Target, a VOC domain-containing protein from Actinomycetes: MDVTRVLMVAPVRDIDIAVAWYERLLGRPADRRPMASLADWHLTASGWLQVFEDPAHAGSTLLNLEVPSLDEALSEVAERGLTAGPVQTGGVRTRFAALEDPDGNRVTLLENPVA

Starting antibody Fv: VH: EVKLEESGGGLVQPGGSMKLSCAASGFKFRPAPFDWVRQSPEKGLEWVAEITPGTDSSAIHYAESVKGRFTVSRDDSKSSVYLQMNSLRAEDTGIYYCSGLLSFYWGQGTLVTVSA VL: QVVLTQSPGIMSASPGEKVTITCSASSSVSSVYWFQQKPGTSPKLWIYSTSQLVSGVPARFRGSGSGTSYSLTISRMEAEDAATYYCQQYYYGKLTFGGGTKLEIK

Computed backbone of the complex, before any changes:
Amino acid sequence: MDVTRVLMVAPVRDIDIAVAWYERLLGRPADRRPMASLADWHLTASGWLQVFEDPAHAGSTLLNLEVPSLDEALSEVAERGLTAGPVQTGGVRTRFAALEDPDGNRVTLLENPVA
Amino acid sequence: EVKLEESGGGLVQPGGSMKLSCAASGFKFRPAPFDWVRQSPEKGLEWVAEITPGTDSSAIHYAESVKGRFTVSRDDSKSSVYLQMNSLRAEDTGIYYCSGLLSFYWGQGTLVTVSA
Amino acid sequence: QVVLTQSPGIMSASPGEKVTITCSASSSVSSVYWFQQKPGTSPKLWIYSTSQLVSGVPARFRGSGSGTSYSLTISRMEAEDAATYYCQQYYYGKLTFGGGTKLEIK
Repeated sequence: MDVTRVLMVAPVRDIDIAVAWYERLLGRPADRRPMASLADWHLTASGWLQVFEDPAHAGSTLLNLEVPSLDEALSEVAERGLTAGPVQTGGVRTRFAALEDPDGNRVTLLENPVA
Repeated sequence: EVKLEESGGGLVQPGGSMKLSCAASGFKFRPAPFDWVRQSPEKGLEWVAEITPGTDSSAIHYAESVKGRFTVSRDDSKSSVYLQMNSLRAEDTGIYYCSGLLSFYWGQGTLVTVSA
Repeated sequence: QVVLTQSPGIMSASPGEKVTITCSASSSVSSVYWFQQKPGTSPKLWIYSTSQLVSGVPARFRGSGSGTSYSLTISRMEAEDAATYYCQQYYYGKLTFGGGTKLEIK
């Protein structure tokens, strides 16, 4: 099996509310809306975020986004009206903070030290 | 069906207190952000306060004009948001709306009149 | 705090006319929302994220802009479009609204 891309999916109840929220998270509109019920952000060449209207599974996903600077990312999302939880430190000095979208999908922003 | 329903408005004297409620239904309450917005003929639409859920506690912000006098809170067990208004002034008169889910939904509003 | 200035404050348009309402921000913002409000009712979100029509909003409506300059356009005015329109922006824990534009039908 040759895998060319990994897609993270956030199932949501209402695609328009979710698109508005993820635009605030990421600081830019979706790259594509392939269907009325689906929106894509092409975060890296091989890592995409999809937001999918699926009321039965809304809020069921945990998403991790590694960023180069957690403090800068938190400042940016705060400027766009989002609120993260407290910064925590994990093993090997990983720093992270979580947000929840309106359906309860957890988005964790994390910063790893460079070895 | 998403519904937001404000209650608790009425007539109050300057310096008095009043508590508004917003009952929410038709969506998962706990992760949802809410705002209070008021409207008057003189000032139009004016944001009053926000309450956005966090992992440990909610993030709360107030308009400068109400800071120190108003307190927003939420009760997840009742799916409700509240606005406690103290030291009321004539300029606080208006229709108070509960707005949720990034302004996609608004209640019908509740009228607050501050008059001697 | 970001101040939103709408122009004009009041305007009239005949059926079929193109209508443009502007919203200027005192400093750069990420996007704006637009609300329609008719007398005796609460505001309704009409356009979100600058240009995205809320489901059920007629295709004759268009939102555009960036930075400090935003607009709502109606390609052909209809009687049901008579309402007050507000712009709103979301910036670091603060919502701010424009002063409104009352659009009347001639």

The site centres on the target's Ile15–Arg24 helix, with neighbouring patches around Glu79–Thr83 and Glu100–Gly104. Heavy-chain CDR-H3 lies against the helix, flanked by light-chain residues, while CDR-L3 reaches Glu79 and CDR-H1 reaches Glu100. Numbering is sequential along each chain. All structures and binding effects described here are computed, not measured in a laboratory.

## Mutant 1

Leucine in place of heavy-chain Phe104 accompanies aspartate in place of light-chain Ser49. The phenylalanine rests on target Asp16, Ile17 and Ala20; the serine hydrogen-bonds to Glu23. The predicted bottom line is much poorer binding. No reliable complex emerges, possibly because ring packing is lost and aspartate repels Glu23.

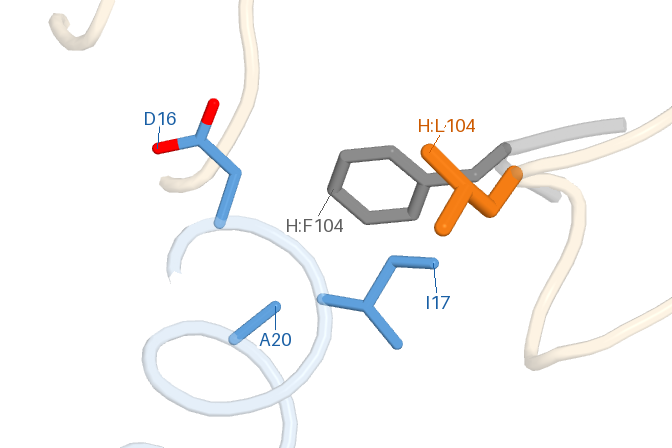
Leucine in place of heavy-chain Phe104, overlaid on the earlier pose beside target Asp16, Ile17 and Ala20 (old side chain gray, new orange, target blue). Here and below, any dashes link polar atoms that lie close in one sampled model; the text counts only contacts that most of the models share.

## Mutant 2

This mutant has methionine in place of heavy-chain Phe104, on the target helix, and phenylalanine in place of light-chain Tyr91, which grazes target Glu79. The computed verdict is greatly worsened binding. The antibody's placement becomes uncertain; flexible methionine may substitute poorly for a flat ring.

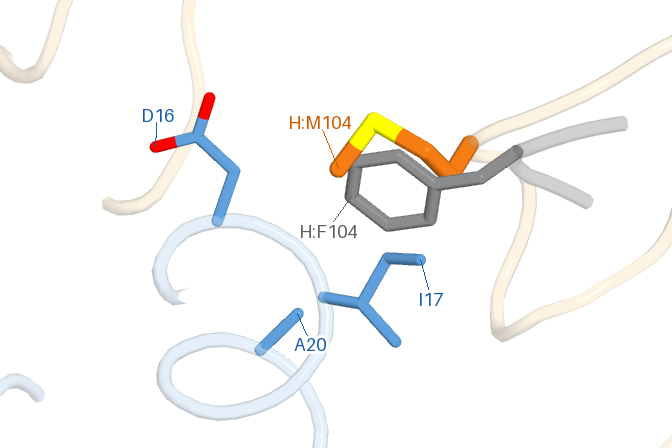
Methionine in place of heavy-chain Phe104, with target Asp16, Ile17 and Ala20.

## Mutant 3

Arginine in place of heavy-chain Tyr105 joins lysine in place of light-chain Tyr92. The tyrosines contact target Ile17 and Glu79, respectively. If we introduce both, we expect tighter binding, and they are carried forward. Arg105 forms a salt bridge with target Asp14, Lys92 preserves the packing and backbone hydrogen bond with Glu79, and light-chain Tyr90 gains contact with target Arg80. Positive charges plausibly suit this acidic surface, although neither is tested alone.

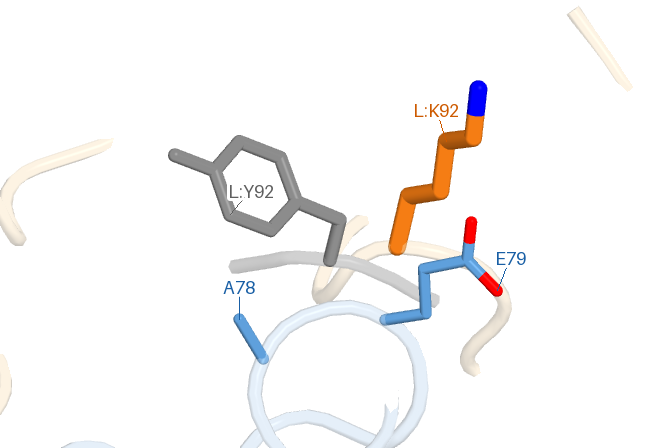
Lysine in place of light-chain Tyr92, with target Ala78 and Glu79.

## Mutant 4

Glycine in place of heavy-chain Leu102 comes with asparagine in place of light-chain Ser49. The leucine covers target Ala20, Trp21 and Arg24, and the serine bonds to Glu23. The change severely hurts predicted binding. No dependable binding mode remains, perhaps because glycine strips away central hydrophobic packing and loosens CDR-H3.

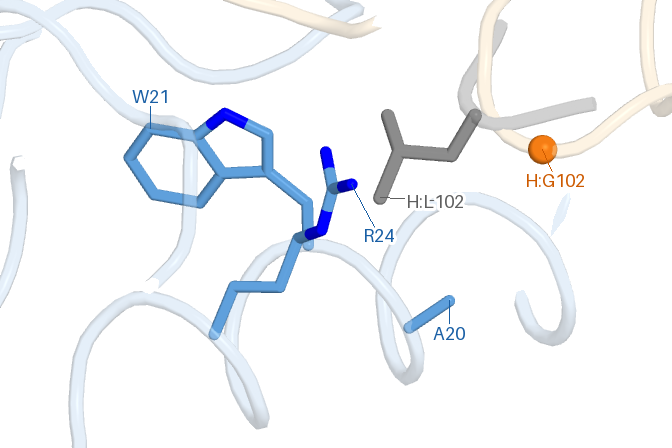
Glycine in place of heavy-chain Leu102, with target Ala20, Trp21 and Arg24.

## Mutant 5

Asparagine stands in place of both heavy-chain Lys28 and light-chain Tyr48. In the best design so far, the lysine pairs with target Glu100 and touches Gly104; the framework tyrosine hydrogen-bonds to Asp16 and lies against Val19 and Ala20. The modelled result is far poorer binding. The complex is ill-defined, and short, neutral asparagine probably replaces neither the charge nor the ring.

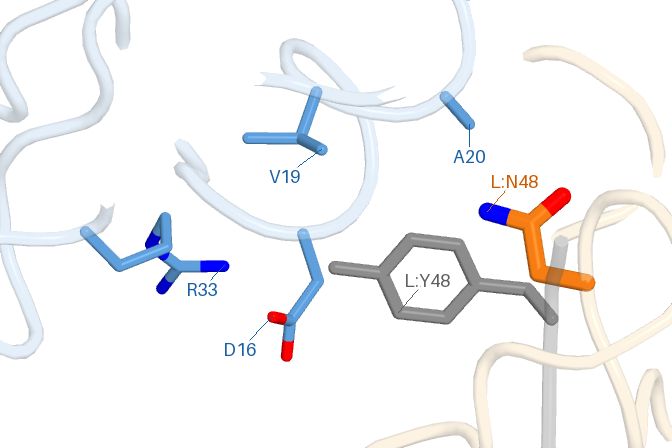
Asparagine in place of light-chain Tyr48, with target Asp16, Val19, Ala20 and Arg33.

## Mutant 6

The heavy chain takes arginine in place of Gly26, which skims target Arg13, and tyrosine in place of Leu101, which packs against target Ile17. The verdict on predicted binding is a sharp worsening. The antibody shifts, Arg26 finds no stable partner, and Tyr101 scarcely reaches Ile17. The ring may be too bulky here.

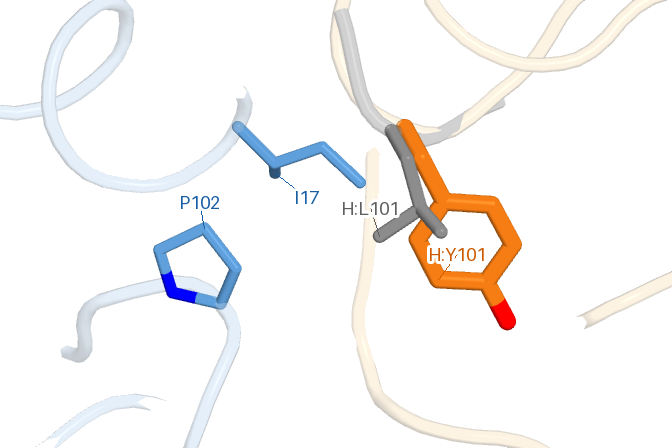
Tyrosine in place of heavy-chain Leu101, with target Ile17 and Pro102.

## Mutant 7

Lysine in place of heavy-chain Arg105 is combined with phenylalanine in place of light-chain Tyr33 and threonine in place of light-chain Ser49. The outgoing residues make polar contacts with target Asp14, Arg24 and Glu23, respectively. With these introduced, we expect much looser binding. No convincing arrangement is found. Though conservative, the substitutions remove a hydroxyl and reshape two polar side chains, any of which could matter.

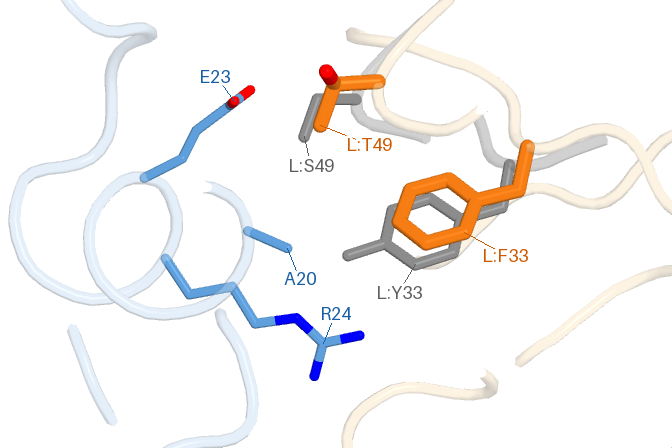
Threonine and phenylalanine in place of light-chain Ser49 and Tyr33, with target Ala20, Glu23 and Arg24.

## Mutant 8

This mutant carries asparagine in place of heavy-chain Arg30, valine in place of heavy-chain Pro31, and tyrosine in place of light-chain Leu95. At this stage only the proline has a steady contact, with target Glu100. The change helps predicted binding, and all three are kept. Val31 still touches Glu100, Asn30 stays unengaged, Tyr95 hydrogen-bonds to target Arg24, and light-chain Lys92 gains a salt bridge with target Glu79. These added polar contacts may explain the gain.

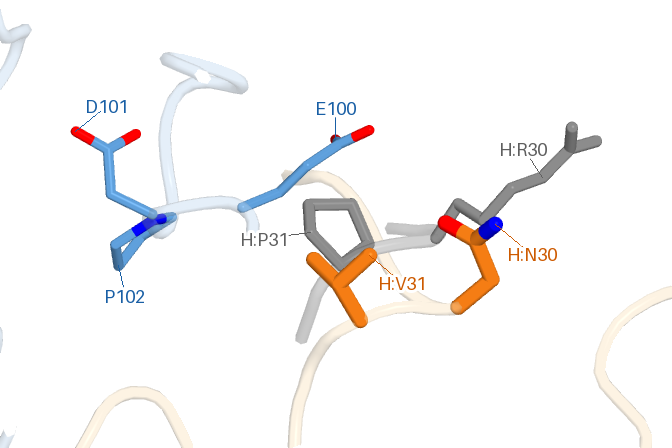
Valine and asparagine in place of heavy-chain Pro31 and Arg30, with target Glu100, Asp101 and Pro102.

## Mutant 9

The light chain receives asparagine in place of Ser31, tryptophan in place of Tyr48 and tyrosine in place of Lys92. The serine brushes target Glu23, Tyr48 bonds to target Asp16, and the lysine pairs with Glu79. The computed bottom line is much poorer binding. The antibody cannot be placed reliably. Tryptophan may crowd the helix, and Tyr92 cannot form a salt bridge.

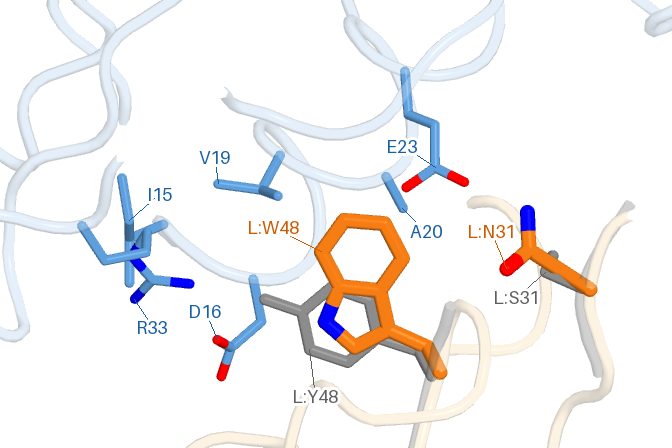
Tryptophan and asparagine in place of light-chain Tyr48 and Ser31, overlaid on the earlier pose beside target Asp16, Val19, Ala20 and Glu23.

## Mutant 10

The substitutions are asparagine in place of heavy-chain Asp56, tyrosine in place of heavy-chain Arg105, and threonine in place of light-chain Ser31. The aspartate has no steady partner, the arginine pairs with target Asp14, and the serine grazes Glu23. The modelled verdict is worsened binding. Tyr105 returns to target Ile17, and the salt bridges to Asp14 and Glu79 disappear. Their loss apparently outweighs new contacts with target Gly81, Thr83 and Pro102.

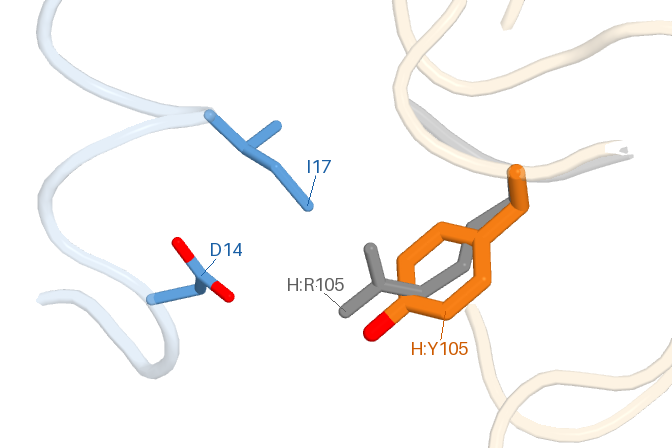
Tyrosine in place of heavy-chain Arg105, with target Asp14 and Ile17.

## Mutant 11

Tyrosine in place of heavy-chain Phe104 accompanies leucine in place of light-chain Gly93 and asparagine in place of light-chain Tyr95. The outgoing residues respectively cover the target helix, skim Glu79 and bond to Arg24. If we introduce all three, we expect far looser binding. No trustworthy complex results. The added hydroxyl may fit poorly against the helix, and Asn95 is probably too short to reach Arg24.

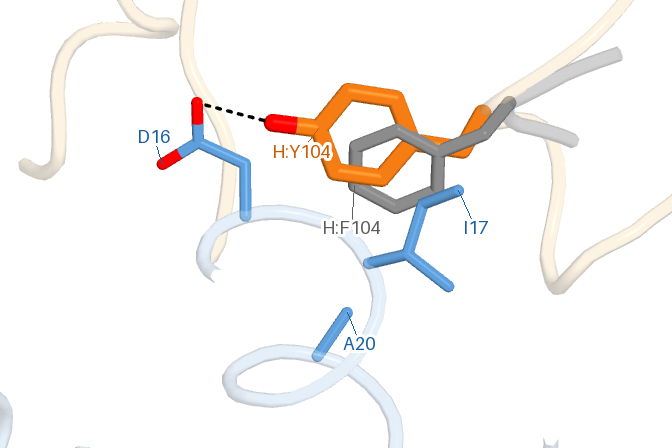
Tyrosine in place of heavy-chain Phe104, with target Asp16, Ile17 and Ala20.

## Mutant 12

The heavy chain has lysine in place of Val31 and methionine in place of Leu101, positions that touch target Glu100 and Ile17, respectively. The change hurts predicted binding. Both new residues retain those partners, so the contacts do not explain the decline.

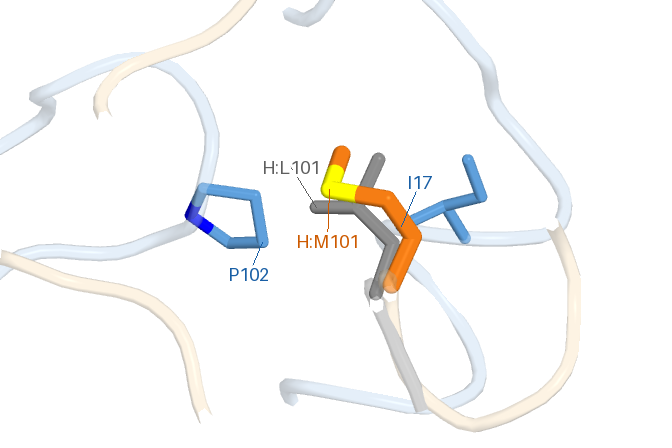
Methionine in place of heavy-chain Leu101, with target Ile17 and Pro102.

## Mutant 13

Heavy-chain CDR-H1 takes valine in place of Ala32 and asparagine in place of Pro33. Neither original residue consistently touches the target. The predicted result is improved binding, making this the best design so far. Asn33 hydrogen-bonds to the backbone of target Gly81, and heavy-chain Val31 and Leu101 gain packing against target Pro102. Val32 makes no steady contact, but the pair may reshape the loop favorably.

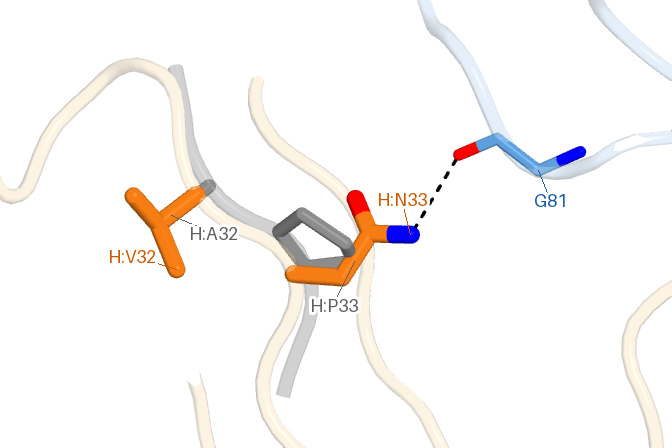
Asparagine and valine in place of heavy-chain Pro33 and Ala32, with target Gly81.

## Mutant 14

The light chain carries leucine in place of Tyr48, glycine in place of Tyr90 and tryptophan in place of Lys92. Tyr48 engages target Asp16, Val19 and Ala20; Tyr90 spans target Arg24, Arg80 and Gly81; Lys92 holds target Glu79. The computed verdict is greatly worsened binding. Leu48 hardly meets Asp16, Gly90 has no stable contact, and Trp92 lies against Gly81. Losing both tyrosine rings probably costs more than tryptophan restores.

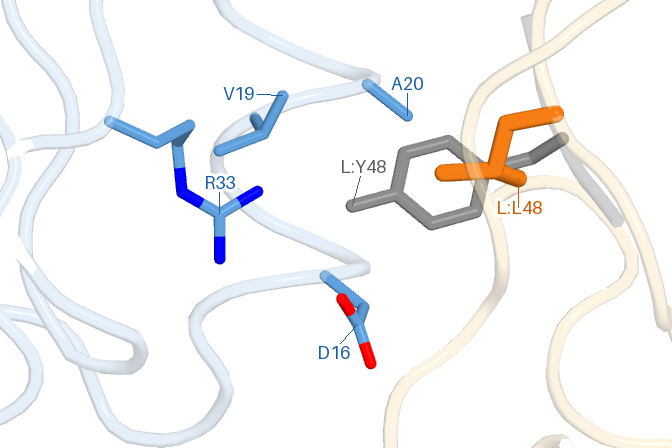
Leucine in place of light-chain Tyr48, with target Asp16, Val19, Ala20 and Arg33.

## Mutant 15

Glutamate in place of heavy-chain Thr52 joins leucine in place of light-chain Gly93 and serine in place of light-chain Tyr95. The threonine and glycine graze target Thr83 and Glu79, respectively, and the tyrosine bonds to Arg24. With these introduced, we expect much looser binding. Glu52 hydrogen-bonds to Thr83 and Leu93 packs against target Ala78, Glu79 and Gly81, but Ser95 loses Arg24. That loss, with reduced packing elsewhere, may outweigh the gains.

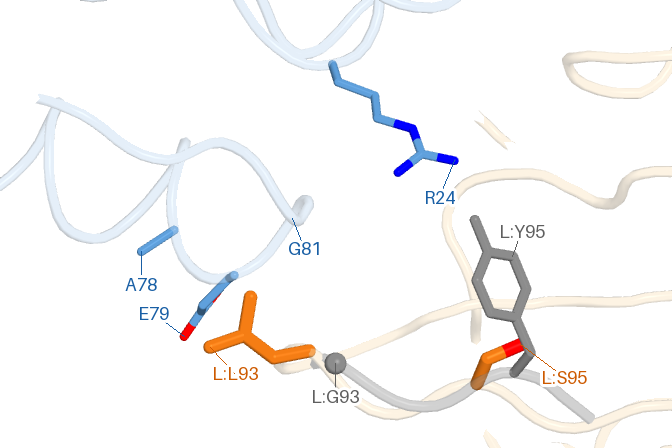
Leucine and serine in place of light-chain Gly93 and Tyr95, with target Arg24, Ala78, Glu79 and Gly81.

## Final design and site preferences

The overall best design, mutant 13, retains the substitutions of mutants 3 and 8 and is predicted to bind far better than the starting antibody.

Final sequence: VH: EVKLEESGGGLVQPGGSMKLSCAASGFKFNVVNFDWVRQSPEKGLEWVAEITPGTDSSAIHYAESVKGRFTVSRDDSKSSVYLQMNSLRAEDTGIYYCSGLLSFRWGQGTLVTVSA VL: QVVLTQSPGIMSASPGEKVTITCSASSSVSSVYWFQQKPGTSPKLWIYSTSQLVSGVPARFRGSGSGTSYSLTISRMEAEDAATYYCQQYYKGKYTFGGGTKLEIK

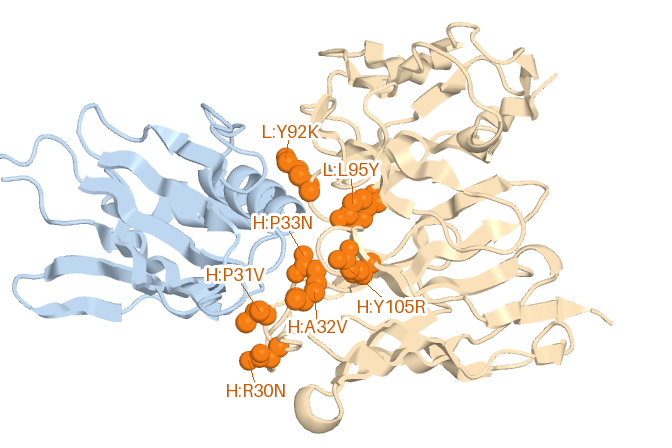
The final complex, with the target pale blue, the antibody pale orange and side chains differing from the start as orange spheres.

The predictions favor a closely fitted hydrophobic core on the target helix: heavy-chain Leu101, Leu102 and Phe104, flanked by light-chain Tyr48 and Tyr90. Around it, they favor basic residues facing target acids, with heavy-chain Arg105 at Asp14, heavy-chain Lys28 at Glu100 and light-chain Lys92 near Glu79. Neutral hydrogen-bonding side chains complete the interface: light-chain Ser49 and Tyr95 meet target Glu23 and Arg24, and heavy-chain Asn33 meets the target backbone at Gly81.

The predictions disfavor resizing the core residues, replacing light-chain Ser49 or shortening light-chain Tyr95, and new peripheral contacts need not compensate for established ones that are lost. Because every mutant combines substitutions, these position-specific preferences remain inferences.